Mutating a nanobody against a bacterial HTH hxlR-type domain-containing protein

The nanobody covers a surface of helices, strands and loops on its target, a bacterial HTH hxlR-type domain-containing protein. The site combines a proline-rich loop and nonpolar side chains with several positively charged arginines. All structures and outcomes here are computed predictions, plausible but untested by experiment.

Target sequence: MTKKLDYEYCKAAPMLEWMGNKWALVVLLKVSENEPVRFNELYRTIPAISEKVLSQVLRQLYTDGILDRQLYPDVPPRVEYSVSDFGKTLLPHVKALINWGRENFDQIMSNRQKNQN

Starting nanobody: QVQLVESGGGLVQAGGSLRLSCAASGRTSSIEAMGWFRQAQGKEREFVATIILSDDSTYYTNSVKGRFTISRDDATNTVYLQMNSLKPEDTAIYYCAAIAPVGTGSGEGKYDVDYWGQGTQVTVSS

The predicted pose of the binder on its target:
Amino acid sequence: MTKKLDYEYCKAAPMLEWMGNKWALVVLLKVSENEPVRFNELYRTIPAISEKVLSQVLRQLYTDGILDRQLYPDVPPRVEYSVSDFGKTLLPHVKALINWGRENFDQIMSNRQKNQN
Amino acid sequence: QVQLVESGGGLVQAGGSLRLSCAASGRTSSIEAMGWFRQAQGKEREFVATIILSDDSTYYTNSVKGRFTISRDDATNTVYLQMNSLKPEDTAIYYCAAIAPVGTGSGEGKYDVDYWGQGTQVTVSS
């Protein structure tokens, strides 16, 4: 019984792996709000993120097919990110989770402060 | 993950020619584009030429069209820049560049370049 419950979550492991980065959902949402978007444009929308972490998150989301990455042969060349058709099926779930967090921010912070004593 | 090594720079008289080479090593199968940028003393790095590895299409900044030709050798993962009819204003450090999904995702701030070479000096005397 216990192994079956753990086994049922095994197939979510790839998703849980990148969701463990605190920036993953924020980056996904910022791409969805600004698409098509270049790296430096996106970087400017997320003040606390480092370039290295942004690069790692984008690469992971692209590798798992959540984001599309497109090279345009302009002069000079540019690379743009957008949410893939597959990634669009994830967006409503991410938005719902983030909205719950926003709606419950005061309660979370109150509980945290109360329990840190 | 990808290393780029330029060669072929040097001193040449105006009207002369040079051929630059850039050898790529490491995880080269993911490279989408390779190209050349240059930086003259006191100026910002600027785009020169690119080749798209999926179809070998080539693109050039206006000041080098008709004089410079970018090409590649698939067998050796090497990109070339043939520079003809050189002018003193072509004097610069020339950098090889690559665009690949597995890179760092950042370049010299304003370019979507994932990997840079260390550069090779080209000096054109009048």

Numbering runs sequentially along each chain and follows no antibody scheme. Residues belong to the binder unless marked as the target's.

At the start, framework F47 and CDR2 residues T50, I52 and Y59 rest against the target's P73–P77 loop. In CDR3, I99 lies against target L71 and P77, while D112 forms a salt bridge with target R38 and a hydrogen bond to the backbone of target V79. E32 in CDR1 and D114 in CDR3 both pair with target R69.

1. How does the starting design respond to I52->F + D56->G + K110->H + Y111->D? Predicted affinity decreases sharply, and no reliable binding arrangement emerges. Beforehand, I52 touches target P73, Y111 touches target P76, and the K110 backbone hydrogen-bonds to target R38, while D56 in CDR2 has no steady partner. The loss cannot be assigned to any one mutation, and the start remains the running best.

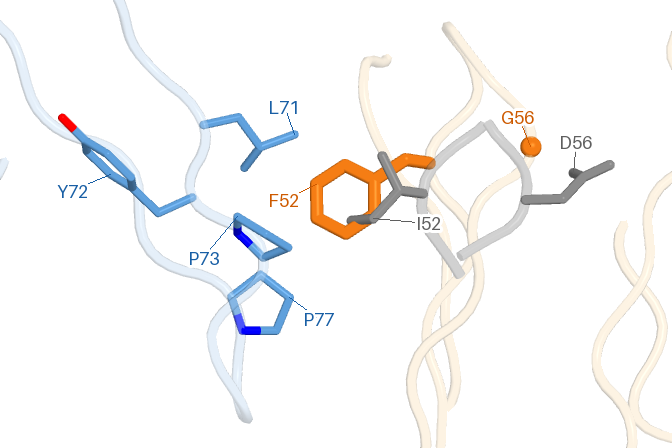
I52->F and D56->G are shown with target L71, Y72, P73 and P77, with old side chains gray, new ones orange and target residues blue. Throughout, dashed lines are the polar contacts of just the one model drawn; the description keeps to bonds found in a majority of the models.

2. What follows from T50->A + V102->Y + D112->L? The calculation strongly disfavors the set and cannot place the binder with confidence. T50 originally meets target P77, and V102 in CDR3 grazes target R59. Leucine can reproduce neither the salt bridge nor the side-chain hydrogen bond of D112, a plausible cause that this round does not isolate.

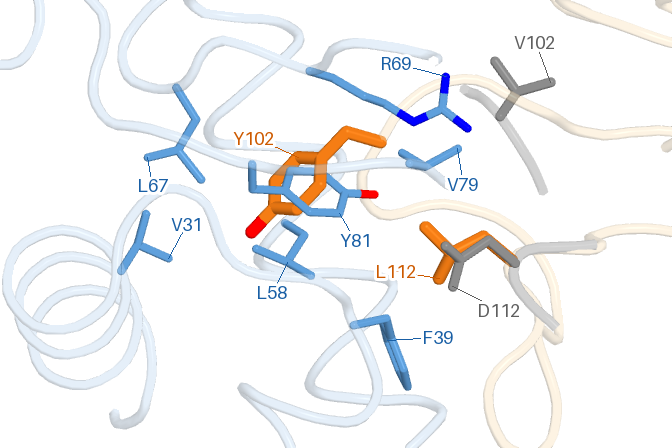
D112->L and V102->Y are overlaid on the earlier pose, with target residues including F39, R69, V79 and Y81.

3. What does Y59->K + V102->D + G105->D + G109->V do? Predicted affinity increases, and all four mutations enter the running best. In CDR3, G109 offers only a backbone hydrogen bond to target N40, whereas valine settles against target F39, N40, Y43 and E51. K59 keeps the contact with target V75 but loses target P73, D102 still just grazes target R59, and D105 has no steady partner. The added packing of valine may explain the gain, though the credit belongs to the set.

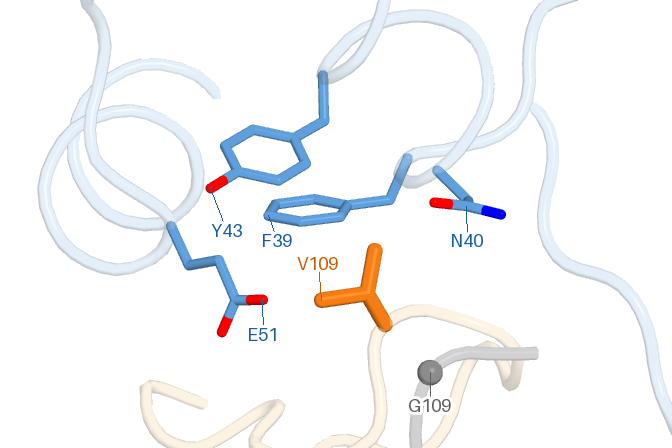
G109->V is shown with target F39, N40, Y43 and E51.

4. How does I52->F fare alone? It is expected to enhance affinity and is carried forward. Isoleucine reaches only target P73, while phenylalanine spans target L71, P73 and P77, and K59 also picks up target P73. A broad aromatic face probably suits these leucine and proline surfaces. This mutation was also part of round 1, so a disfavored set can contain a useful change.

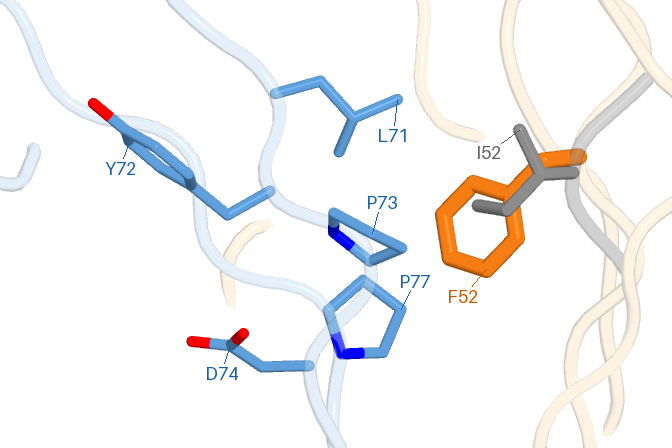
I52->F is shown with target L71, Y72, P73, D74 and P77.

5. What is the effect of E32->Q + P101->V + T104->S? The calculation favors it, making it the running best. Q32 gives up the salt bridge to target R69 but stays against target L71. In CDR3, V101 touches target Y62 and R69 more lightly than proline does, and S104 remains marginal. Nearby, the A100 backbone gains a hydrogen bond to target R69 and D102 gains a salt bridge to target R59, perhaps because removing proline lets the loop resettle. The gain comes despite R27 nearing the like-charged target R59, and despite K110 and Y111 losing their contacts with target R38 and P76.

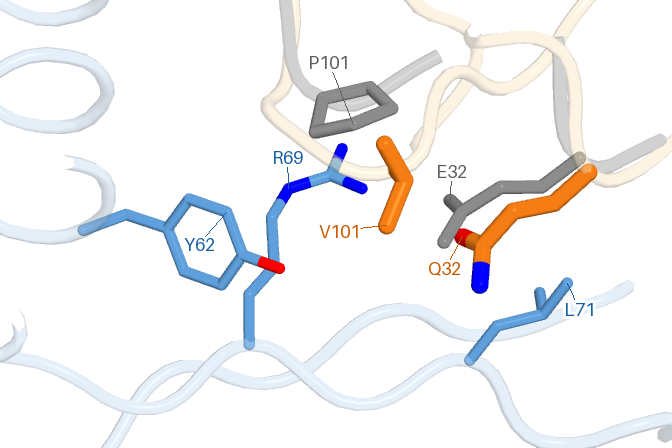
P101->V and E32->Q are shown with target Y62, R69 and L71.

6. What happens with Q32->E + V109->H + K110->E? The set is predicted to be very harmful, leaving no dependable model of the complex. In the running best, Q32 meets target L71, V109 meets target F39, and K110 forms a salt bridge with target E51. Reversing the charge at 110 could turn that attraction into repulsion.

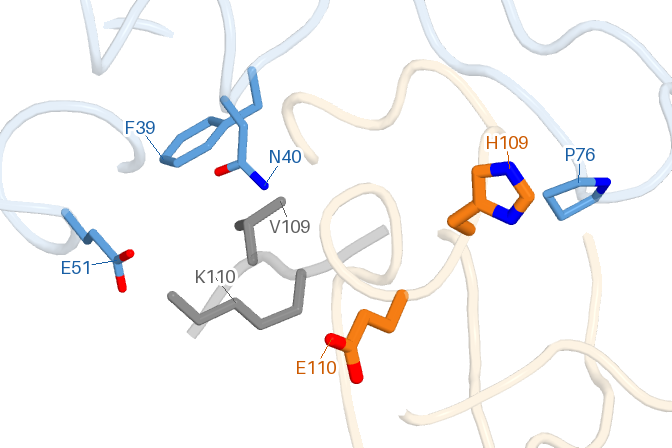
V109->H and K110->E are overlaid on the earlier pose, with target F39, N40, E51 and P76.

7. How does Y111->F compare with the running best? Predicted affinity drops steeply. Tyrosine only brushes target N40 and P77, and phenylalanine still brushes the latter, so the direct contacts explain little. Elsewhere, D102 trades its salt bridge with target R59 for a backbone hydrogen bond and leaves target Y62, and D105 loses its contact with target R59, although Q32 gains a hydrogen bond to target R69. The tyrosine hydroxyl may help hold CDR3 in shape.

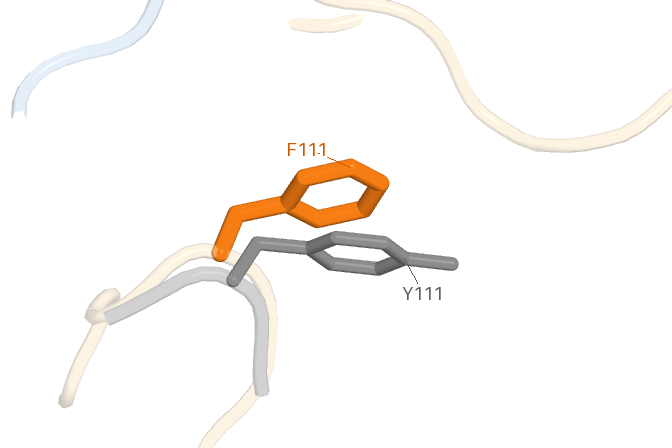
Y111->F is shown with no target residue near enough to draw.

8. What comes of E108->D? It is expected to reduce affinity. E108 in CDR3 sits near the like-charged target E51, and the shorter aspartate withdraws from it. However, the salt bridge from K110 to target E51 disappears, as does the contact of D105 with target R59. These losses seem to outweigh any relief from repulsion.

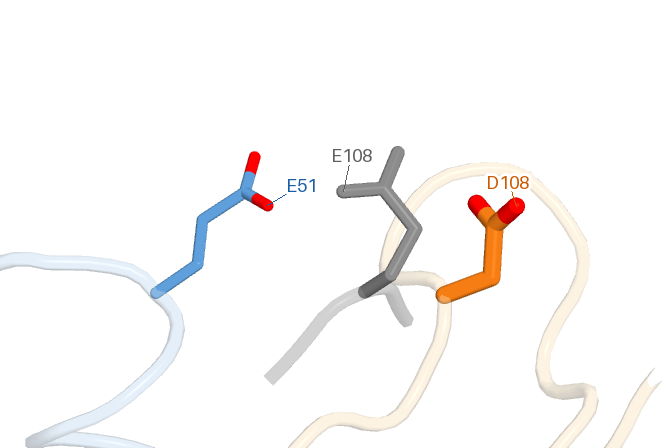
E108->D is shown with target E51.

9. Where does Q32->W + G103->W + E108->M + V109->N lead? It is heavily disfavored by the calculation, and the binder's placement becomes uncertain. G103 in CDR3 lies close to target R59, R69 and Y81, where tryptophan may not fit. The set also puts bulk beside target L71 and a polar group in place of the valine on target F39, so several causes are possible.

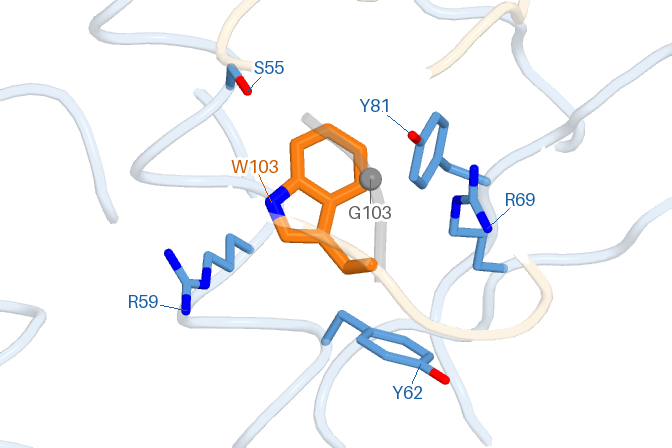
G103->W is shown with target S55, R59, Y62, R69 and Y81.

10. How does T50->V + I99->L + D114->M turn out? Predicted affinity falls greatly, with no trustworthy pose to inspect. Methionine cannot keep the salt bridge from D114 to target R69, the only one to that arginine since round 5. The other mutations may disturb the fit of T50 on target P77 and of I99 on target L71, P77 and V79.

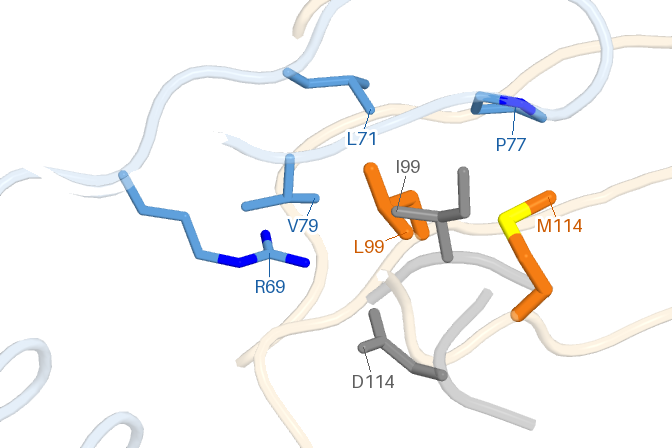
I99->L and D114->M are shown with target R69, L71, P77 and V79.

11. What results from A33->L + K110->H + D112->E? The combination is expected to reduce affinity substantially. L33 in CDR1 gains packing against target L71 and P77, but F52 loses the latter. H110 gives up the salt bridge to target E51. E112 keeps both polar links of aspartate yet no longer packs against target R78 and V79, suggesting that length matters here as well as charge.

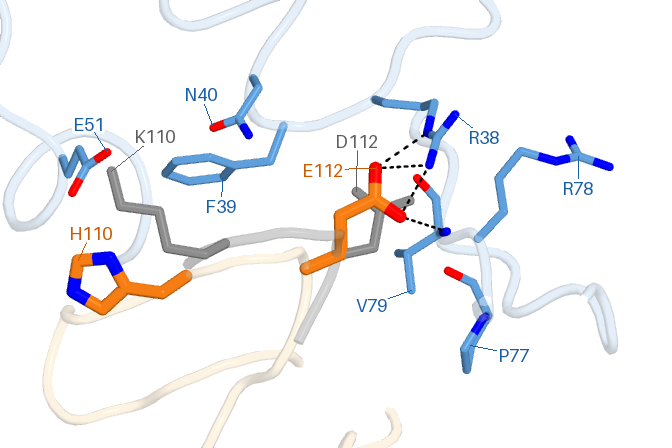
D112->E and K110->H are shown with target residues including R38, E51, R78 and V79.

12. What about K59->Y + E108->D + V109->H + K110->E? This set is predicted to be very harmful. Y59 adds contact with target P73, and H109 stays against target F39. But E110 cannot pair with target E51, and D105 leaves target R59, echoing the losses seen with E108->D alone.

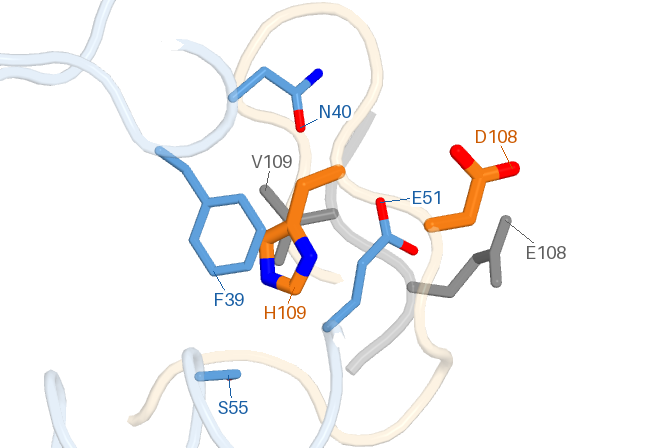
V109->H and E108->D are shown with target F39, N40, E51 and S55.

13. What does S106->E change? It is predicted to be harmless but brings no clear gain, so the running best keeps serine. This CDR3 residue only skims target K52, and glutamate skims target K52 and S55 without forming a salt bridge. A nearby opposite charge does not guarantee a useful pair.

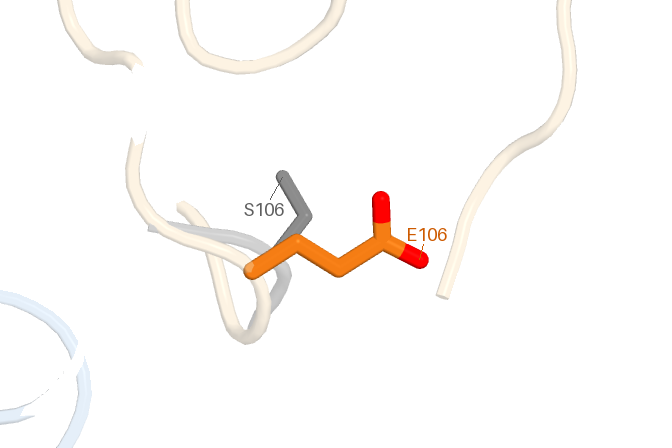
S106->E is shown with no target residue near enough to draw.

14. How is Q32->N + T50->F + D112->Q judged? The calculation strongly disfavors it and settles on no convincing complex. Glutamine removes the charge that pairs with target R38, phenylalanine may crowd target P77, and asparagine may fall short of target L71. Their effects cannot be separated.

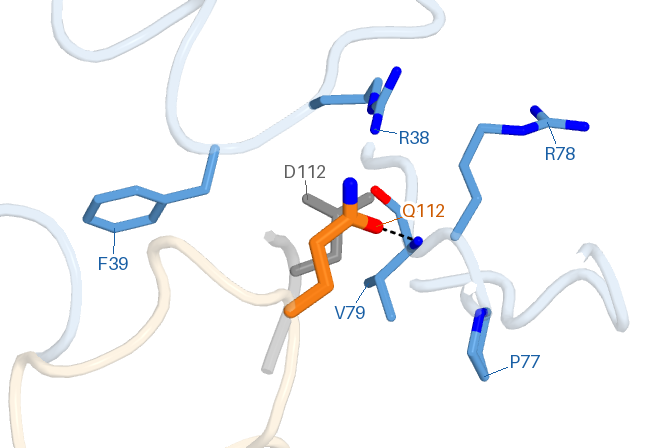
D112->Q is shown with target R38, F39, P77, R78 and V79.

15. What is the outcome of G103->D? Predicted affinity decreases sharply, and the binder can no longer be placed reliably. An acid might seem suited to the neighboring target R59 and R69. The result instead suggests that there is little room for a side chain, or that the loop needs a backbone shape that glycine adopts most easily. Either reading also fits the tryptophan in round 9.

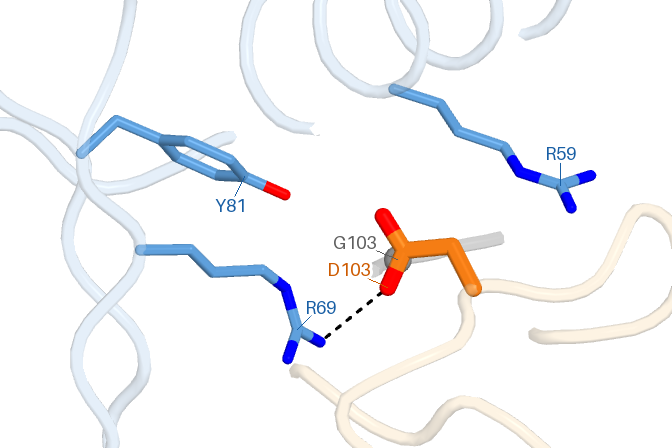
G103->D is shown with target R59, R69 and Y81.

The overall best is the design from round 5, which combines the mutations of rounds 3, 4 and 5. The calculation favors it strongly over the start and models its interface with confidence.

Final nanobody: QVQLVESGGGLVQAGGSLRLSCAASGRTSSIQAMGWFRQAQGKEREFVATIFLSDDSTKYTNSVKGRFTISRDDATNTVYLQMNSLKPEDTAIYYCAAIAVDGSDSGEVKYDVDYWGQGTQVTVSS

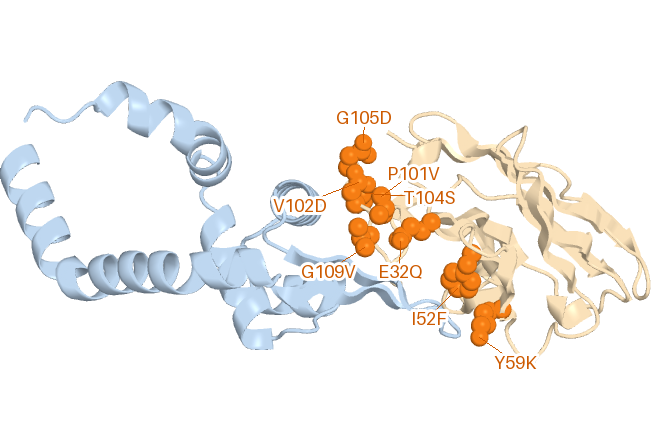
The final complex is shown with the target pale blue, the binder pale orange and side chains that differ from the start as orange spheres.

The predictions favor a binder that covers target L71 and the proline-rich loop with largely nonpolar surfaces: aromatic rings at 47 and 52, a compact threonine at 50 and isoleucine at 99. Valine at 109 adds a contact with target F39. Around this patch they favor matched charges, with D112 on target R38, D114 on target R69, D102 on target R59 and K110 on target E51. Among these residues, only F52 is tested alone, and the rest are inferred from contacts or combined mutations.

The predictions also favor keeping G103, E108 and Y111, which probably support the shape of CDR3 despite their light contacts. They argue against adding a side chain at 103, shortening the acid at 108, removing the hydroxyl at 111, or making sets of mutations that replace K110, D112 or D114.